Side-chain substitutions in a minibinder designed against ArsD

The binder covered a largely nonpolar surface of ArsD, the arsenical resistance operon transcriptional repressor from Longimonas, where a helical stretch lies beside proline-containing loops. All structures and effects described here were computed, and none was confirmed by experiment.

Target sequence: MPLPTFSASLNRTKATMPKEATMPTIDVFDPPMCCSTGVCGPEADETLVAFSGALRKLRRHGAEVTRYNPSTTPEAFMDTAVVYDALMDDGHDVLPLILVDGEIVHTGDYPSRDELNQLVGLEPA

Starting 67-residue binder: SFRDDLELARRFLKNGAPKNKRHAKVFSLLLRINFEFAKKHGEVSDEEIKEYYKIQEELKKLEKKLN

Predicted structure:
């Protein structure tokens, strides 16, 4: 069993070309989704699961994905200017609100996987 | 839970207070969003409703004093 360093630490990690294109930064400002535990929204389970899966795939491809919730991370809503402005202008119906590289690309519902990929610029139309 | 949201709001007012009008407005809006969600799902007691409106009044007064 004394060999994991041999296969993991090779020149592959060093010799790999770091050709990272600019990875998108995705920020999702979720509406409340809590029930008795403050964890889930029952009516959106299938859509929310699919959306979360789409985000996980994007993260695996190098996207930087962060999610914010009004109950646990209220500071993000208060401190992000475009989100603040959208909430004050249009009310809470603007949630969920999705930013890509700091710009609002989608509001009011969760996009499909295909729509999300197009919004982040990773899939040709 | 909404009770947890109310407890956070009270701590916010006592310990961290909104730094400006923008913070006060957004915090008030977020608390309202959480309240509407809790009402929709039948998870708000009469006691919580009273506390919610007290907190909103305190935020409104504070907002008038802030820059």
């Amino acid at each position: 069993m004394p060999l994991p360093t041999f296969s993991a630490s090779l020149n592959r990690t060093k010799a790999t070309m770091p050709k990272e294109a600019t990875m998108p930064t995705i920020d999702v400002f979720d509406p409340p989704m809590c029930c008795s535990t403050g964890v889930c929204g029952p009516e959106a389970d299938e859509t929310l699961v699919a959306f979360s899966g789409a985000l996980r795939k994007l993260r695996r491809h190098g996207a930087e994905v962060t999610r914010y919730n009004p109950s646990t991370t209220p500071e993000a809503f208060m401190d992000t200017a475009v989100v603040y402005d959208a909430l004050m202008d249009d009310g809470h119906d603007v949630l969920p609100l999705i930013l890509v590289d700091g710009e609002i690309v989608h509001t009011g519902d969760y996009p499909s996987r295909d729509e999300l990929n197009q919004l982040v610029g990773l899939e040709p139309a | 839970s909404f009770r947890d949201d109310l407890e956070l709001a009270r701590r916010f007012l006592k310990n961290g207070a909104p730094k400006n009008k923008r913070h006060a407005k957004v915090f008030s809006l977020l608390l309202r969003i959480n309240f509407e969600f809790a009402k929709k799902h039948g998870e708000v007691s009469d006691e919580e409703i009273k506390e919610y409106y007290k907190i909103q009044e305190e935020l409104k007064k504070l907002e008038k004093k802030l820059n």

The binder's second helix supplied most of the starting interface, running from R22 against target Y84 to F37 against target P32 and M33. Its first helix added contacts through D5, L8 and F12. Each variant carried one binder substitution and was compared with the baseline, the best design up to that point, initially the starting sequence.

F37L was predicted to diminish binding sharply. The phenylalanine had rested on target P32 and M33, whereas the leucine variant could not be placed on the target with confidence. A smaller, branched side chain may have been unable to replace the broad face of the ring.

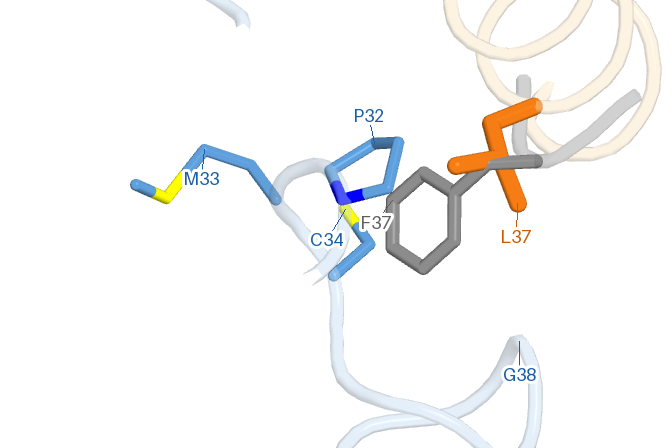
F37L near target P32, M33, C34 and G38, with the old side chain in gray, the new one in orange and target residues in blue. These views use one predicted model apiece and draw its polar contacts as dashes; the text follows the consensus of the predictions, so the two can differ.

R10K left predicted binding about the same. This first-helix position kept its positive charge, and neither residue touched the target consistently. The baseline retained arginine.

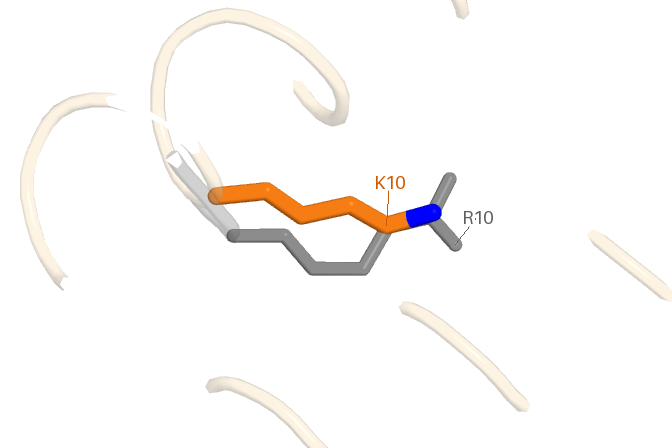
R10K, with no target residue close enough to be drawn.

For F37M, the prediction was a large loss of binding. No reliable binding arrangement emerged once methionine replaced the ring against target P32 and M33, suggesting that a flexible hydrophobic chain was not enough there.

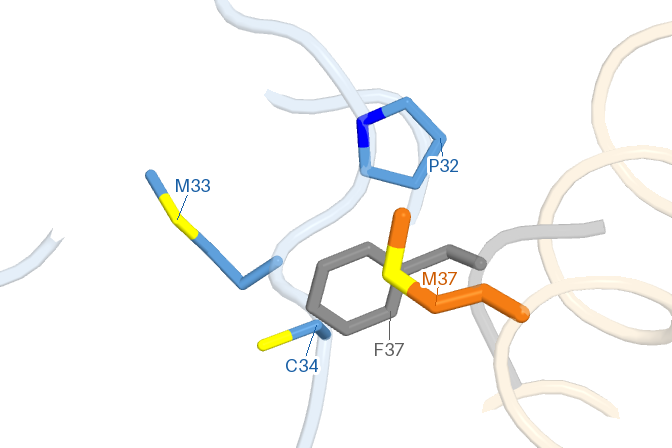
F37M near target P32, M33 and C34.

N34S was predicted to diminish binding greatly. The asparagine in the second helix had formed a hydrogen bond to target S71, and with serine the binder's position became uncertain. Serine can also form hydrogen bonds, but it may have been too short to reach this loop.

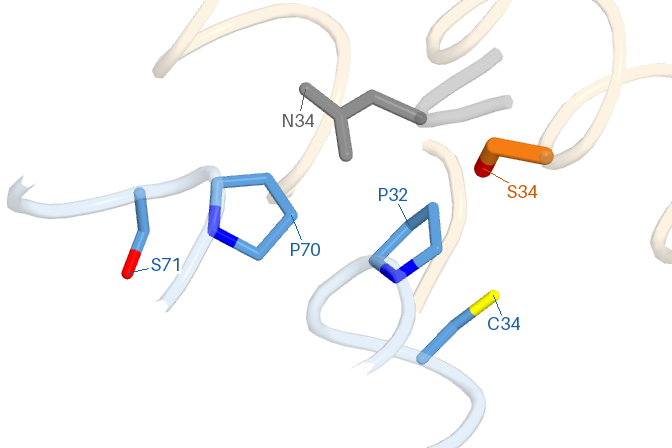
N34S near target P32, C34, P70 and S71.

With K40Y, predicted binding diminished. Neither lysine nor tyrosine at this second-helix position made a persistent contact with the target, so the contacts did not explain the loss.

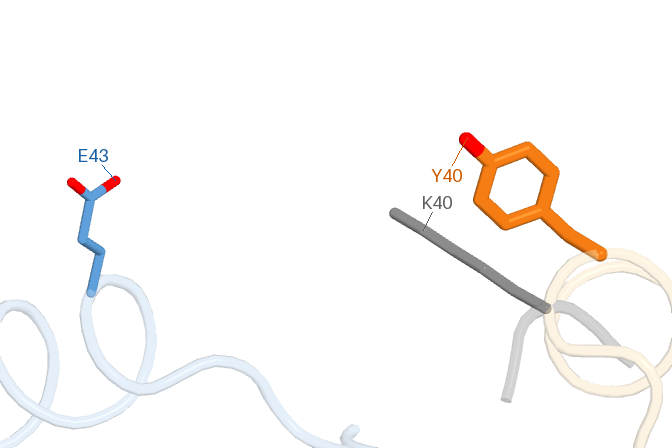
Binder K40Y near the target's E43.

I33H caused a steep fall in predicted binding. The isoleucine, also in the second helix, had packed against target P32 and H92, while the histidine variant gave no dependable model of the complex. A rigid, polar ring probably fitted poorly where an aliphatic side chain had sat.

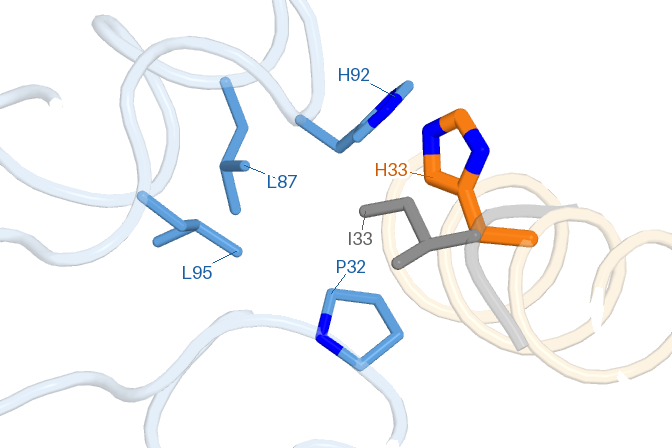
I33H near target P32, L87, H92 and L95.

E43R made little difference to predicted binding. Although it reversed a charge in a binder loop, neither side chain engaged the target steadily, and it was not carried forward.

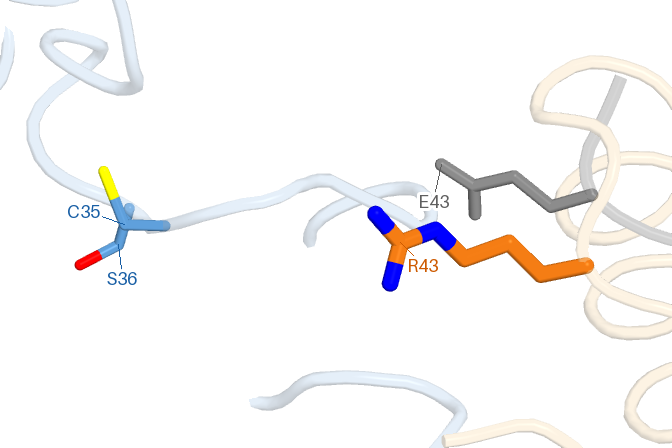
E43R near target C35 and S36.

F37V was predicted to diminish binding severely. Valine touched target C34 in place of P32 and M33. Elsewhere, binder R22 gained a hydrogen bond to target Y84 and a salt bridge with D85, and binder V26 reached target M88. These additions apparently could not compensate for the missing ring.

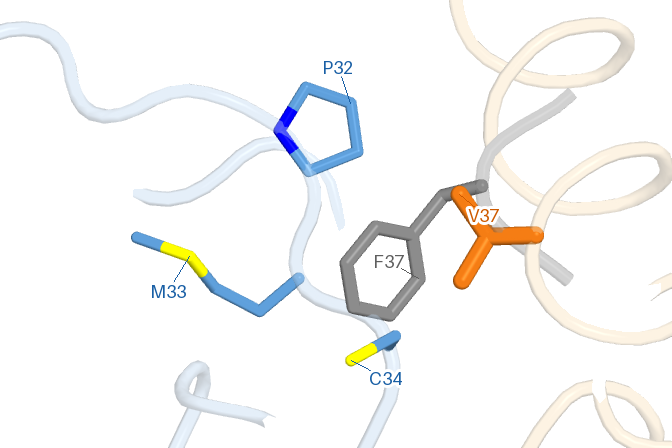
F37V near target P32, M33 and C34.

E43M was predicted to boost binding and became the baseline. Like the glutamate, the methionine had no lasting target contact, leaving the gain unexplained. Removal of the negative charge seemed an insufficient reason, since arginine had removed it too without benefit.

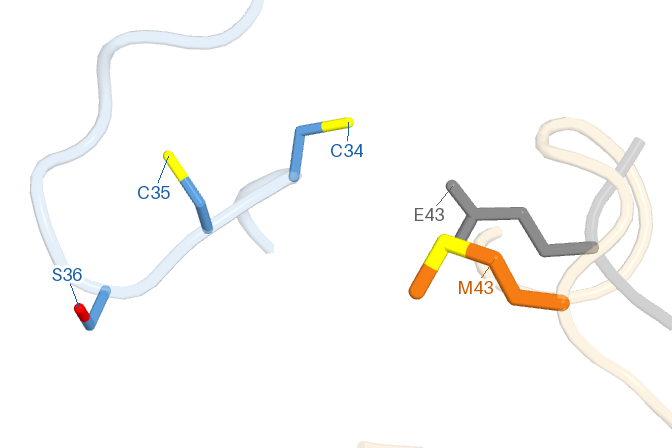
E43M near target C34, C35 and S36.

On the E43M baseline, F37N greatly diminished predicted binding. Phenylalanine here contacted target P32, M33 and C34, of which asparagine kept only P32, although binder L30 gained target P70. A small polar amide was probably a poor partner for this nonpolar loop segment.

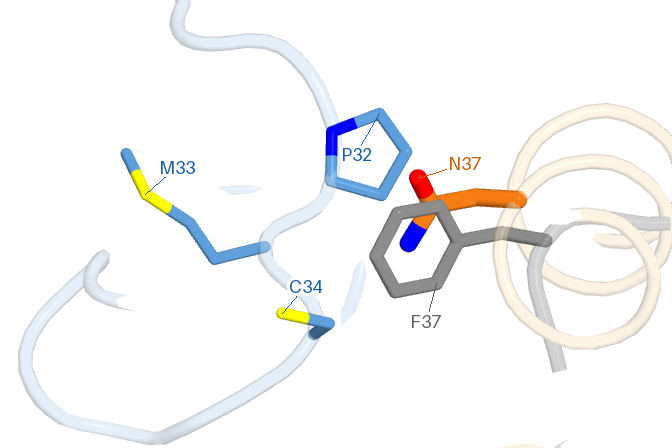
F37N near target P32, M33 and C34.

F37L, repeated with M43 present, was again predicted to diminish binding sharply. The packing on target P32, M33 and C34 gave way to an uncertain placement of the binder, so the loop substitution had not made leucine acceptable.

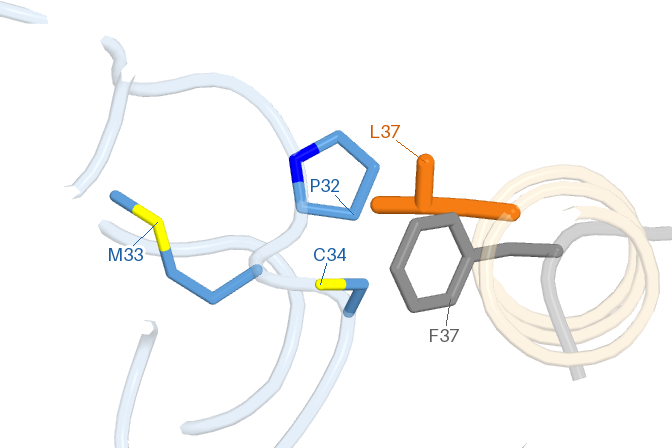
F37L on the E43M baseline, near target P32, M33 and C34.

A large drop in predicted binding followed I33T. Threonine still touched target P32 and H92, but the binder shifted and its L30 met target P70. Threonine branches like isoleucine but is shorter and bears a hydroxyl, so it plausibly filled the site less well.

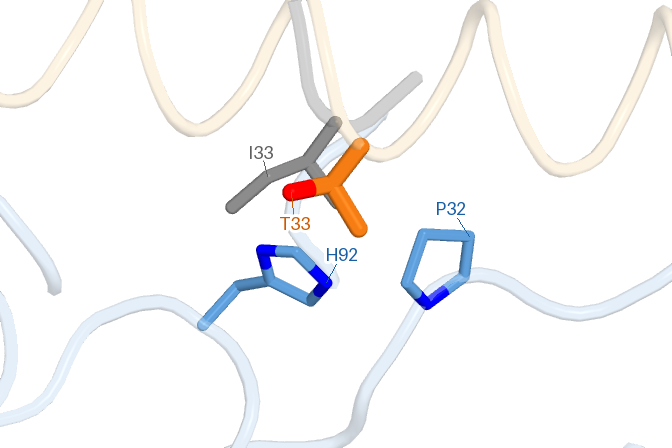
I33T near target P32 and H92.

I33E was also predicted to diminish binding greatly. Glutamate retained the packing on target P32 and H92 and added a hydrogen bond to H92, while binder L29 lost target L87. The cost of partly burying a charge may have outweighed the new bond.

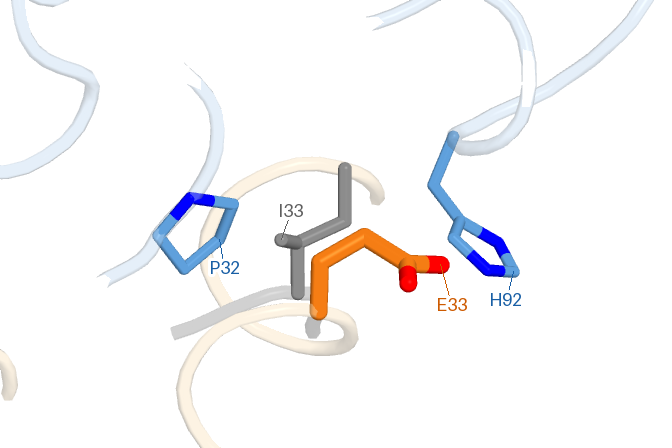
I33E near target P32 and H92.

V26L diminished predicted binding. Valine, in the second helix, had packed on target F77, M78 and Y84. Leucine kept these and extended to L87 and M88, and binder R22 gained a backbone hydrogen bond to target Y84. The broader contact did not account for the loss, though leucine's branched end may have fitted awkwardly.

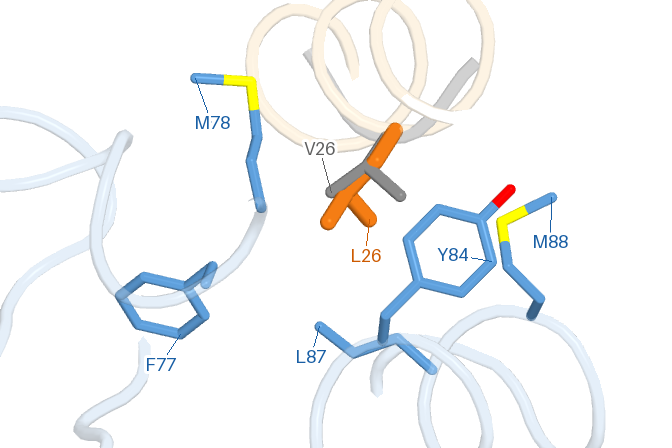
V26L near target F77, M78, Y84, L87 and M88.

Predicted binding was essentially unchanged by I33L. Leucine preserved the contacts with target P32 and H92, while binder L29 gained target M88 and binder L30 gained target P70. The site appeared to tolerate another aliphatic residue of the same size, but isoleucine stayed in the baseline.

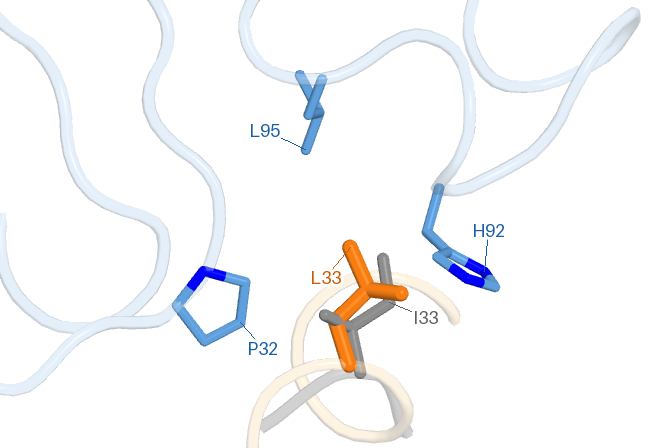
I33L near target P32, H92 and L95.

I33P was predicted to diminish binding drastically. Proline remained against target P32 and H92, but the binder moved. Its L8 and L30 left target P74, meeting S71 and P70 respectively, its L29 reached target G91, and its N34 lost the hydrogen bond to target S71. Proline is short and lacks the backbone NH that a helix uses, so it probably both underfilled the site and distorted the helix.

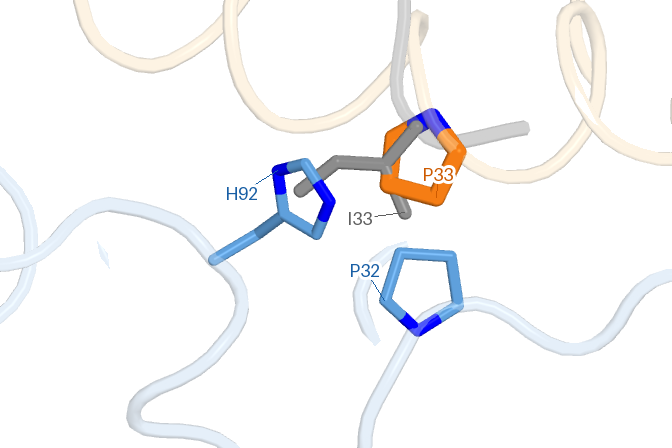
I33P near target P32 and H92, with the old binder superimposed on the new pose.

V26M boosted predicted binding and joined E43M in the baseline. Methionine kept valine's contacts with target F77, M78 and Y84 and added L87 and M88. Binder R22 gained a backbone hydrogen bond to target Y84 and a salt bridge with D85, and target M88 exchanged binder K25 for L29 as a partner. Leucine had reached the same target residues with the opposite outcome, suggesting that methionine's unbranched, flexible chain adapted better to this hydrophobic patch.

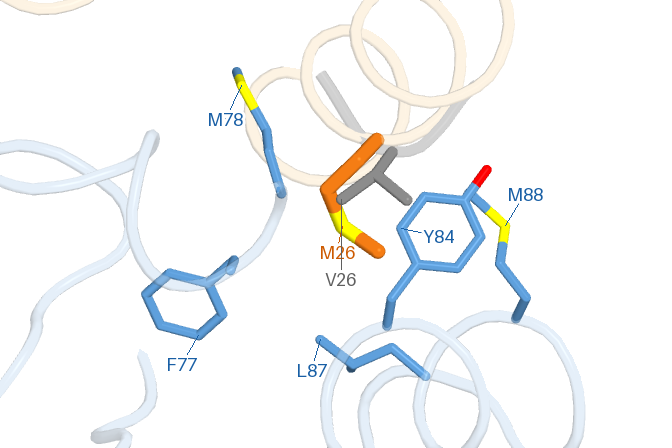
V26M near target F77, M78, Y84, L87 and M88.

N34L was predicted to boost binding and was added to the baseline. The hydrogen bond to target S71 was replaced by packing against P32, P70 and S71, while binder L8 gained target T72 and binder F12 gained target E75. Together with the serine result, this suggested that filling the space beside the prolines mattered more than hydrogen bonding.

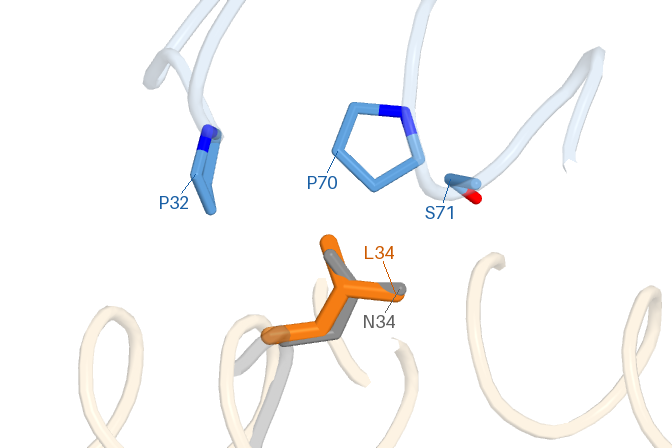
N34L near target P32, P70 and S71.

The best design overall was V26M/N34L/E43M. It was predicted to bind far better than the starting sequence, and its interface was modelled with confidence.

Final binder sequence: SFRDDLELARRFLKNGAPKNKRHAKMFSLLLRILFEFAKKHGMVSDEEIKEYYKIQEELKKLEKKLN

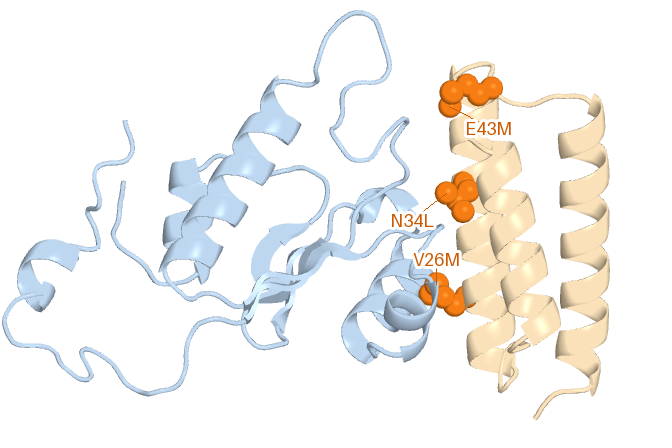
The final complex, with the target in pale blue, the binder in pale orange and the side chains that differ from the start as orange spheres.

The predictions favored a hydrophobic face on the binder's second helix, with a particular shape at each position. They preferred phenylalanine at 37 against target P32, M33 and C34; isoleucine or leucine at 33 against target P32 and H92; leucine at 34 against target P32, P70 and S71; and methionine at 26 among target F77, M78, Y84, L87 and M88. Methionine at loop position 43 was favored for reasons the contacts did not reveal. Binder L8, F12, R22, F27, L29 and L30 supplied further packing, and D5 and H23 formed hydrogen bonds to target S71 and D79, but none of these was varied.

The predictions argued against aliphatic or small polar replacements at 37, polar, charged or helix-breaking residues at 33, serine at 34, leucine at 26 and tyrosine at 40. Added contacts alone were a poor guide, and this surface appeared to reward nonpolar side chains that fitted closely more than additional hydrogen bonds.